Biochemist: The target is a PEP-CTERM protein-sorting domain-containing protein from Pseudomonadota: MTLKTYAAAAALTIAATQAHATLVNLGDCNGTVGTTCVITSTPPNPVSTNPNNLSLVAWDELQNFVLTEDLRVDRVFDETASFVTTAPGGDFYIKAGTIVSSHYLQWDNDSGLGVDRIQTTISLDSQVFAFITADQNLFNSDYLGLPGLDYADFGNRGLESGDTTVFNGTDVDIDWAATSPGDWTRLITAYSPGGEVPVPAALPLLIGGMGVLGFAGRRRRKA

The starting minibinder is: QQLRFSDDDDDDDDDDKEFYEQLKKLKKTNPKDFKKMLKAYIQKKREKQIEYAIKLLLEYQSGGSGGMSPEQFAQILQVLQRLLAAQ

The predicted pose of the binder on its target:
């Protein structure tokens, strides 16, 4: 195989894996009459200036990121998981070093009257870890959002504390009630197979070469 | 010891709230500077993740990482490749 053929094959494979769906499905969309549920690859931008009417809109954010610092979340699938710790105010951290994938959910109550409800199952291709529902925690996690998408209108994001969210492996069952404008939330999952991209053979070789150089010289010393 | 987060967590989240509230105020008083700061914050987080992924991969190669499996190594390679492709 010539170098040009190898490069072309690598480029093609990378392009093919960019159309991944780690949000696999939304179940039957129930609740207030007229409610719709959609997974989109073209989310509203800015997220806040074009809210959906009586719709749950979901999209994949950044996939397969290794956290360099603890991520504060509102809810976790398992408080006893080895990479979960407690945070003040009844929150939790997902510890640095964990690989995560991120997803955004925008639920918009269109009536302004009474309570509007959404009931559905959100299905993902990996273990659901956590749910982010408080505005400050959403702001602090916006670096996991889609590049180029404007998440800057914060201060009013979040979900009511009386919602029902049930983690069940790779599924999340939601039954949310809202009486006010727009709810924005973020769903955190484990490493996503749907987020995989081809890795050129040169990359492992480059890392191996850098490791040999570092081994020969040892890690830099402080003094 | 953990990253800078460990050093700040002993403040019972009041400093985190103060930082968040300062940015909320900046959004109201100077939205151009706010957007610039937000962009810089997000960019800095991405650059840190590339460095961190490389560091983890190098620690595995040297045999110093006691907790990384070959599967985790392959997963971090995926992370790195995705980050590099996004450049």
């Amino acid at each position: 195989m010539t170098l040009k053929t190898y490069a072309a094959a690598a480029a093609l494979t990378i392009a093919a894996t960019q159309a991944h769906a780690t949000l696999v499905n939304l179940g039957d969309c129930n609740g207030t009459v007229g409610t719709t549920c959609v997974i989109t690859s073209t989310p509203p931008n800015p997220v806040s200036t074009n809210p959906n009417n009586l719709s749950l809109v979901a999209w994949d954010e950044l996939q397969n990121f290794v956290l360099t610092e603890d991520l504060r979340v509102d809810r976790v699938f398992d408080e006893t998981a080895s990479f979960v710790t407690t945070a003040p105010g009844g929150d939790f951290y997902i510890k640095a070093g964990t690989i995560v994938s991120s997803h955004y959910l925008q639920w918009d109550n269109d009536s302004g009257l009474g309570v509007d409800r959404i009931q559905t199952t959100i299905s993902l291709d990996s273990q659901v870890f956590a749910f982010i529902t408080a505005d400050q925690n959403l702001f602090n996690s916006d670096y996991l959002g889609l590049p180029g998408l404007d998440y800057a209108d914060f201060g009013n994001r979040g979900l009511e504390s009386g919602d029902t969210t049930v983690f069940n492996g790779t599924d999340v069952d939601i039954d949310w009630a809202a009486t006010s404008p727009g709810d924005w939330t973020r769903l955190i999952t484990a490493y996503s197979p749907g987020g995989e991209v081809p890795v050129p053979a040169a990359l492992p070789l480059l890392i191996g070469g850098m490791g040999v150089l570092g081994f020969a010289g040892r890690r830099r010393r402080k003094a | 010891q953990q990253l800078r987060f460990s050093d700040d967590d002993d403040d019972d989240d009041d400093d985190d709230k103060e930082f968040y509230e300062q940015l909320k105020k900046l959004k109201k008083t100077n939205p151009k500077d706010f957007k610039k700061m937000l962009k810089a914050y997000i960019q800095k987080k991405r650059e840190k993740q590339i460095e961190y992924a490389i560091k983890l991969l190098l620690e595995y190669q040297s045999g110093g990482s006691g907790g990384m499996s070959p599967e985790q190594f392959a997963q971090i390679l995926q992370v790195l490749q995705r980050l590099l492709a996004a450049q």

Every structure and binding effect discussed here is computed, not measured.

Binder Gln49 touches target Phe65, Gln72 has no steady partner, and Gln81 lies against target Val197, Val199 and Pro200. Does Q49E+Q72H+Q81A hold the target more firmly?

Structural biologist: Yes, more firmly by prediction, so it becomes the reference. Glu49 adds a hydrogen bond to the backbone of target Val66, His72 grazes target Gly97 and Ile99, and Ala81 keeps only target Val199. The new bond may help, but no mutation can take the credit alone.

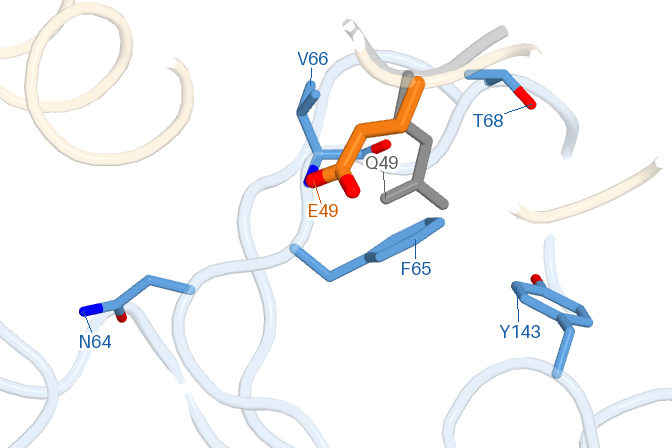
Q49E near target Phe65 and Val66, with the old side chain gray, the new one orange and target residues blue. Each close-up shows one of several predicted models, with close polar atoms joined by dashes; the description keeps to bonds found in a majority of the models.

Biochemist: Leu38, in the binder's second helix, rests on target Phe139 and Ala152. What happens with L38Y?

Structural biologist: Predicted binding increases, and this is the new reference. Tyr38 keeps those partners, reaches target Tyr151 and hydrogen-bonds to target Asp142. A ring with a hydroxyl probably suits this hydrophobic patch with its acidic rim.

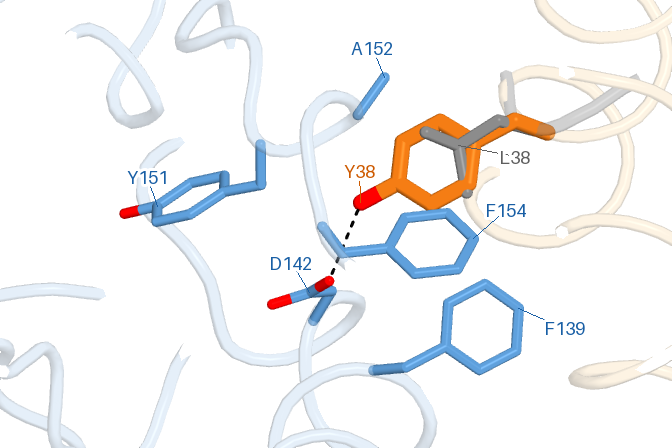
L38Y among target Phe139, Asp142, Tyr151 and Ala152.

Biochemist: Binder Asp12 sits near the like-charged target Glu69, Asp13 bonds with target Arg72 and Tyr93, and His72 now bonds to the backbone of target Gly97. I can only afford improvements. Does D12N+D13E+H72L qualify?

Structural biologist: It doesn't; computed binding is flat, so the reference stays. Asn12 removes the repulsion and Glu13 keeps the salt bridge, but the hydrogen bonds to target Tyr93 and Gly97 disappear. Gains and losses may cancel.

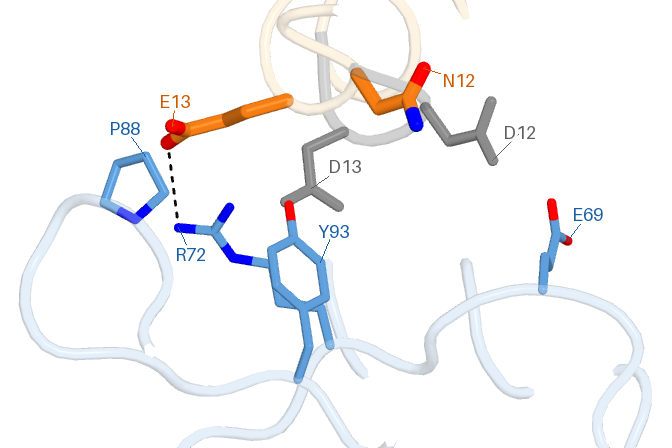
D12N+D13E near target Glu69, Arg72 and Tyr93.

Biochemist: Val79, in the binder's third helix, nestles against target Val66 and Ile99. What is your verdict on V79Q?

Structural biologist: Unfavourable; modelled binding goes down. Gln79 bonds to the backbone of target Val66 but leaves Ile99, the binder shifts, and its Glu49 loses its own bond to that backbone. A compact nonpolar side chain seems to fit better.

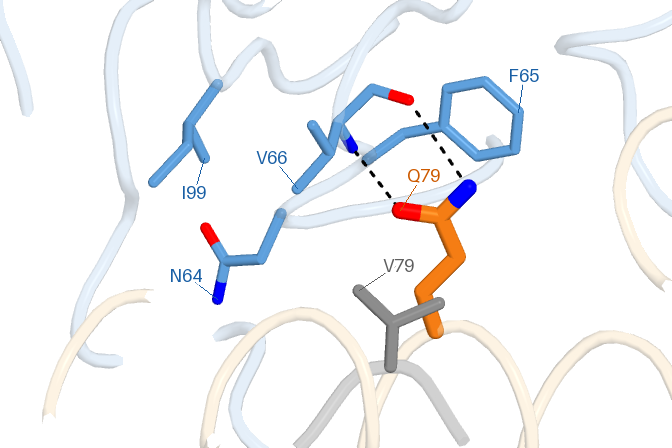
V79Q beside target Phe65, Val66 and Ile99.

Biochemist: Binder Lys17, Gln61 and Leu77 touch target Gln136, Ile207 and Leu203, respectively. Does K17N+Q61E+L77K hurt or help?

Structural biologist: Neither, in the prediction. Asn17 hydrogen-bonds to target Gln136, Glu61 only skims target Ile207 and Gly211, and Lys77 moves onto that isoleucine. These look like even trades, and none is kept.

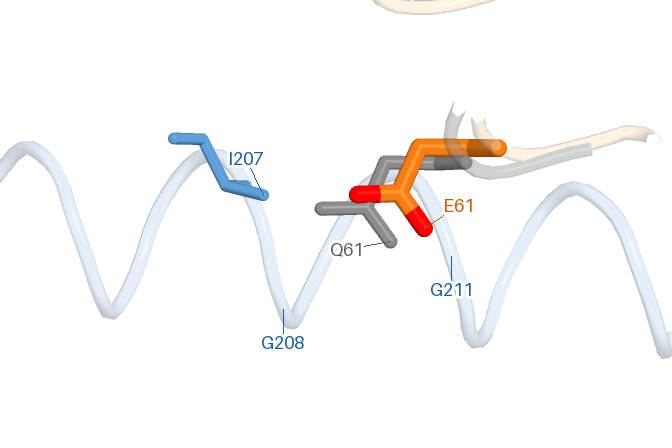
Q61E near target Ile207 and Gly211.

Biochemist: Binder Arg46 bonds to the target backbone at Tyr143 and Gly145, binder Gln78 does so at Val197, and binder Leu80 touches target Leu203. Is the grip firmer with R46E+Q78Y+L80V?

Structural biologist: No, it is predicted to be far weaker. Glu46 and Val80 have no lasting partners, Tyr78 lies against target Ile14 and Val197 without the hydrogen bond, and the binder repositions. Losing the backbone bonds is a plausible cause.

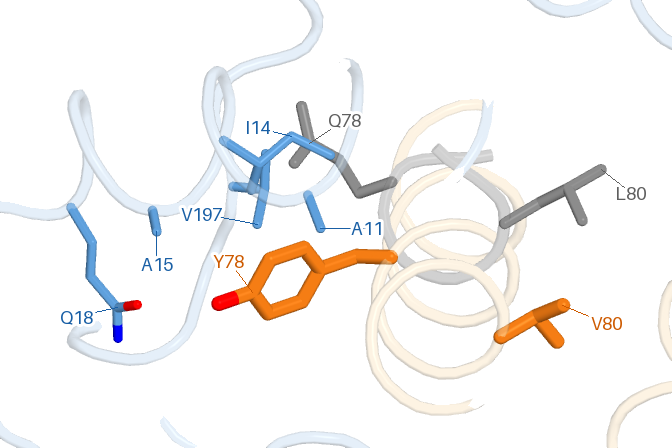
Q78Y+L80V near target Ile14 and Val197, with the old binder laid onto the new pose.

Biochemist: Binder Tyr20 hydrogen-bonds to target Asp135, Lys24 leans on target Phe154, and Arg82 bonds to the target backbone at Gln63 and Asn64. What does Y20F+K24R+R82P do?

Structural biologist: Computed binding decreases. Phe20 keeps the ring contacts without the hydrogen bond, Arg24 hardly reaches the target, Pro82 lets go, and the pose changes. The missing bonds probably matter, and proline may also strain the helix.

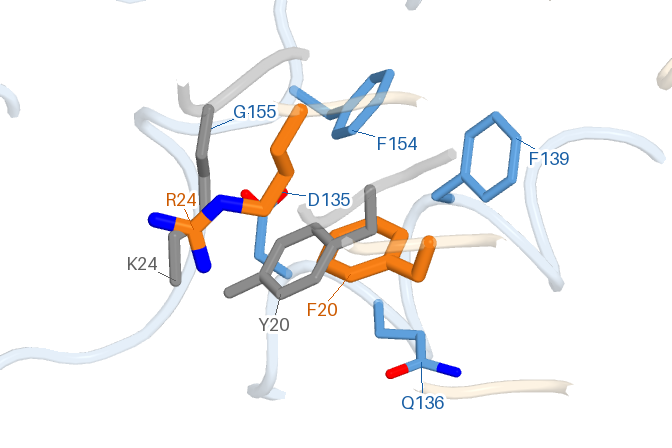
Y20F+K24R near target Asp135, Phe139 and Phe154.

Biochemist: Binder Tyr52 covers target Val66, Leu67, Thr68 and Gly97, while binder Lys24 and Gln61 meet target Phe154 and Ile207. Does K24R+Y52A+Q61H earn a place in my budget?

Structural biologist: It doesn't; predicted binding falls sharply. Arg24 and His61 keep those partners, but Ala52 merely brushes target Thr68. Removing the broad aromatic surface is the likeliest explanation, though it isn't isolated.

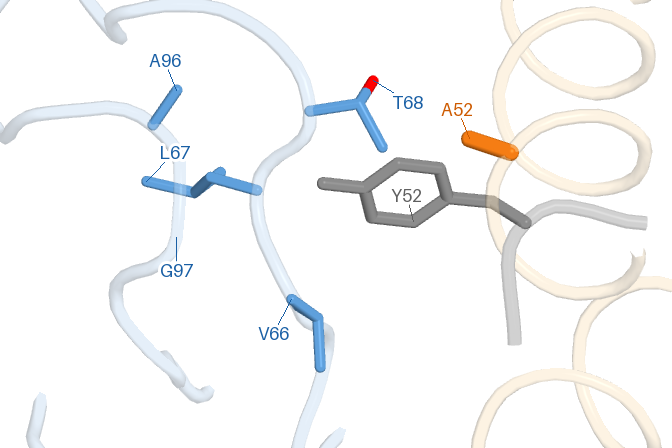
Y52A beside target Val66, Leu67, Thr68 and Gly97.

Biochemist: Binder Leu23 touches target Phe139, Ala53 grazes target Val66, and Leu80 meets target Leu203. How do you judge L23M+A53L+L80M?

Structural biologist: Neutral; modelled binding is flat, and the reference stands. Met23 keeps its partner while Met80 loosens. Leu53 settles on target Val66 as binder Val79 loses it, so packing may simply be redistributed.

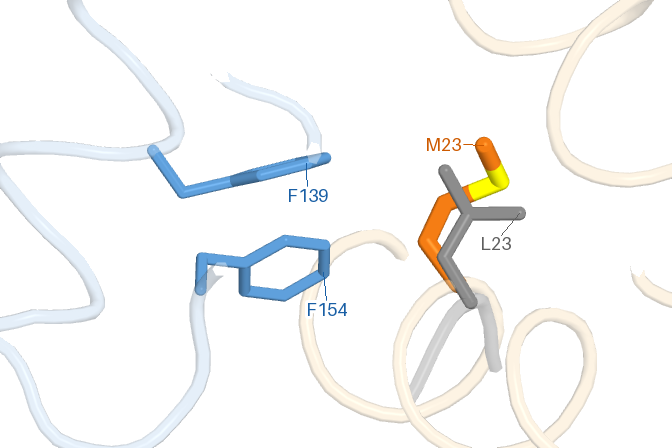
L23M near target Phe139 and Phe154.

Biochemist: Binder Tyr20 and Phe34 both lie against target Phe154, while binder Lys27 bonds to its backbone and pairs with target Asp153. Does Y20K+K27L+F34L help or hurt?

Structural biologist: It hurts predicted binding greatly. Lys20 forms a salt bridge with target Asp135 but abandons the target's Phe139 and Phe154. Leu27 disengages, Leu34 scarcely touches, and the binder moves. The new charge pair apparently cannot replace the lost packing and bonds.

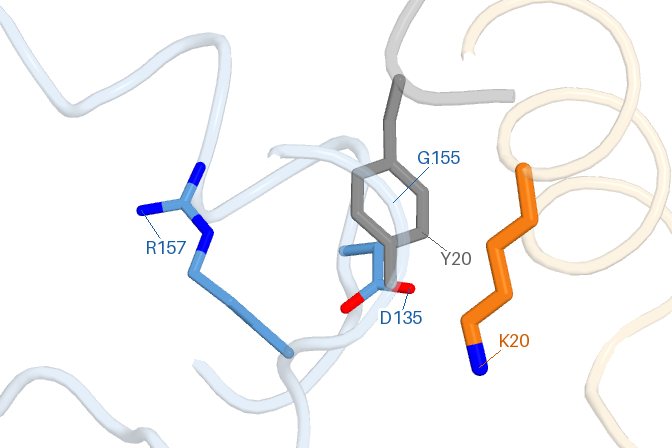
Y20K near target Asp135 and Gly155, with the old binder laid onto the new pose.

Biochemist: Binder Phe19 contacts target Phe139, Phe34 contacts target Ala152 and Phe154, and Ile76 contacts target Ile99. Does F19L+F34M+I76V leave the target more firmly bound?

Structural biologist: Yes, more firmly by computation, making this mutant the reference. Met34 keeps the same partners, Leu19 and Val76 touch theirs only lightly, and binder Leu80 gains target Ile207. The contacts don't readily explain the improvement.

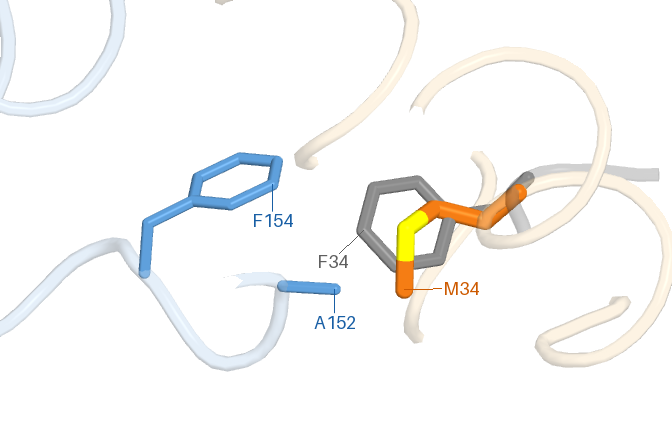
F34M beside target Ala152 and Phe154.

Biochemist: Binder Tyr20 and Tyr38 hydrogen-bond to target Asp135 and Asp142, respectively, and binder Gln61 touches target Ile207. What if I introduce Y20F+Y38H+Q61L?

Structural biologist: Expected binding stays put, as does the reference. The pose shifts, with His38 preserving the bond to target Asp142, Phe20 keeping its packing, and Leu61 losing contact. This suggests the ring at position 20 matters more than its hydroxyl.

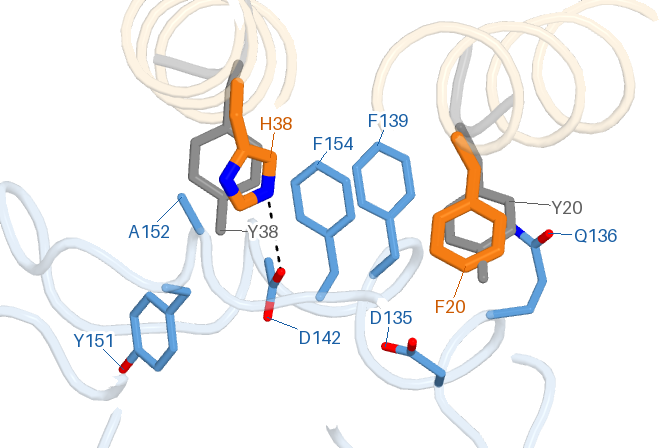
Y20F+Y38H near target Asp135, Phe139, Asp142 and Phe154.

Biochemist: Binder Arg82 still bonds to the target backbone at Gln63 and Asn64. Does R82A qualify as an improvement?

Structural biologist: It doesn't; predicted binding goes down. Ala82 makes no stable contact, so arginine's reach and hydrogen-bond donors probably matter here. That also fits the earlier proline mutant.

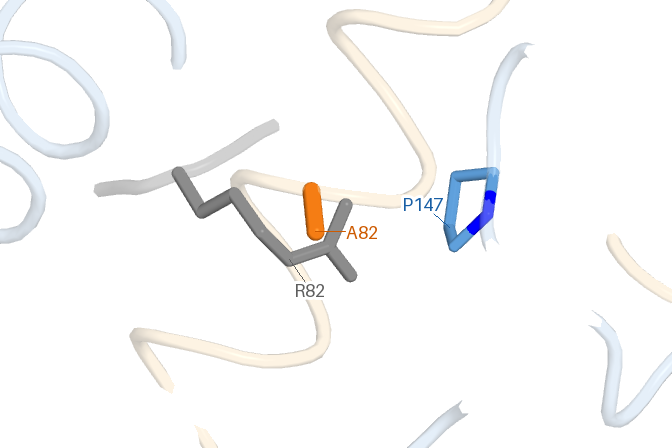
R82A with target Pro147, the old binder laid onto the new pose.

Biochemist: Binder Lys17 meets target Gln136, Met34 meets target Ala152 and Phe154, and Leu58 spans target Ile207 and Met210. Your verdict on K17M+M34I+L58V?

Structural biologist: Unfavourable; computed binding drops. Met17 and Ile34 make only glancing contact, and Val58 retains just target Met210. Thinner packing at several sites may add up.

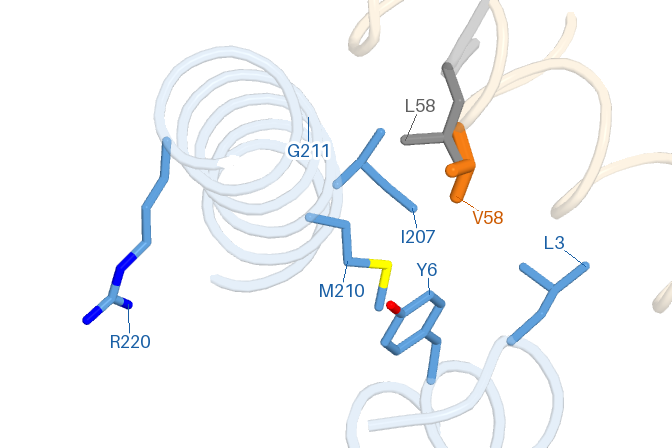
L58V near target Ile207 and Met210.

Biochemist: Binder Val76 only brushes target Ile99. Does V76A hurt or help?

Structural biologist: It hurts, according to the prediction. Ala76 loses that touch, and elsewhere binder Arg46, Leu58 and Gln61 lose packing against target Pro147, Met210 and Ile207. Valine or isoleucine may provide bulk that helps seat the binder.

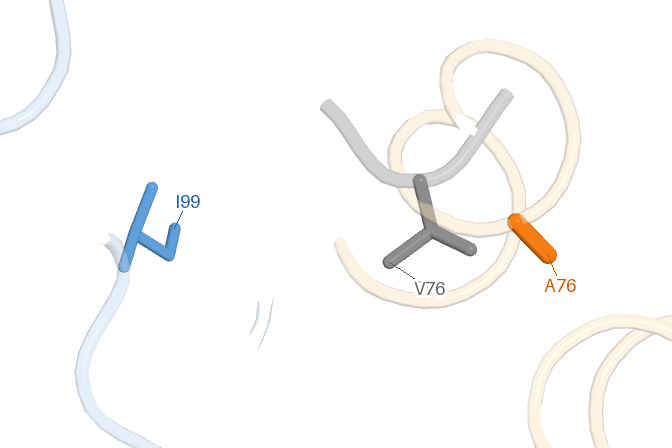
V76A beside target Ile99.

Biochemist: Which design comes out best overall?

Structural biologist: The one carrying F19L+F34M+L38Y+Q49E+Q72H+I76V+Q81A, predicted to bind far better than the start, with a confidently modelled interface: QQLRFSDDDDDDDDDDKELYEQLKKLKKTNPKDMKKMYKAYIQKKREKEIEYAIKLLLEYQSGGSGGMSPEHFAQVLQVLARLLAAQ

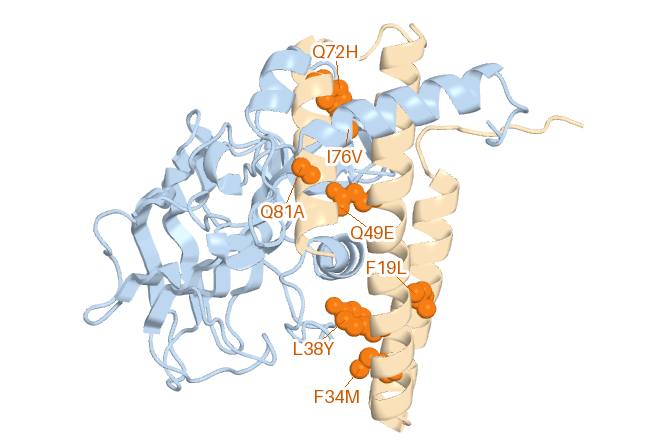
The final complex, with the target pale blue, the binder pale orange and side chains that differ from the start as orange spheres.

Biochemist: So what does this target want from a binder?

Structural biologist: The predictions favor covering the target's Phe139, Ala152 and Phe154 patch with an aromatic ring at binder position 20, methionine or phenylalanine at 34, and a hydrogen-bonding ring such as tyrosine at 38. Binder Lys27 and Lys35 complement the acidic rim.

Around target Val66 and Ile99, they favor the binder's broad Tyr52, nonpolar Val79 and more bulk than alanine at 76. They also favor side chains that bond to the target backbone, as binder Arg46, Glu49, Gln78 and Arg82 do.

The evidence is cleanest at 38, 76, 79 and 82, each changed alone, while the rest is inferred from contacts and combined mutations. The predictions argue against stripping the rings at 20 and 52, putting glutamine at 79, or removing the arginines at 46 and 82.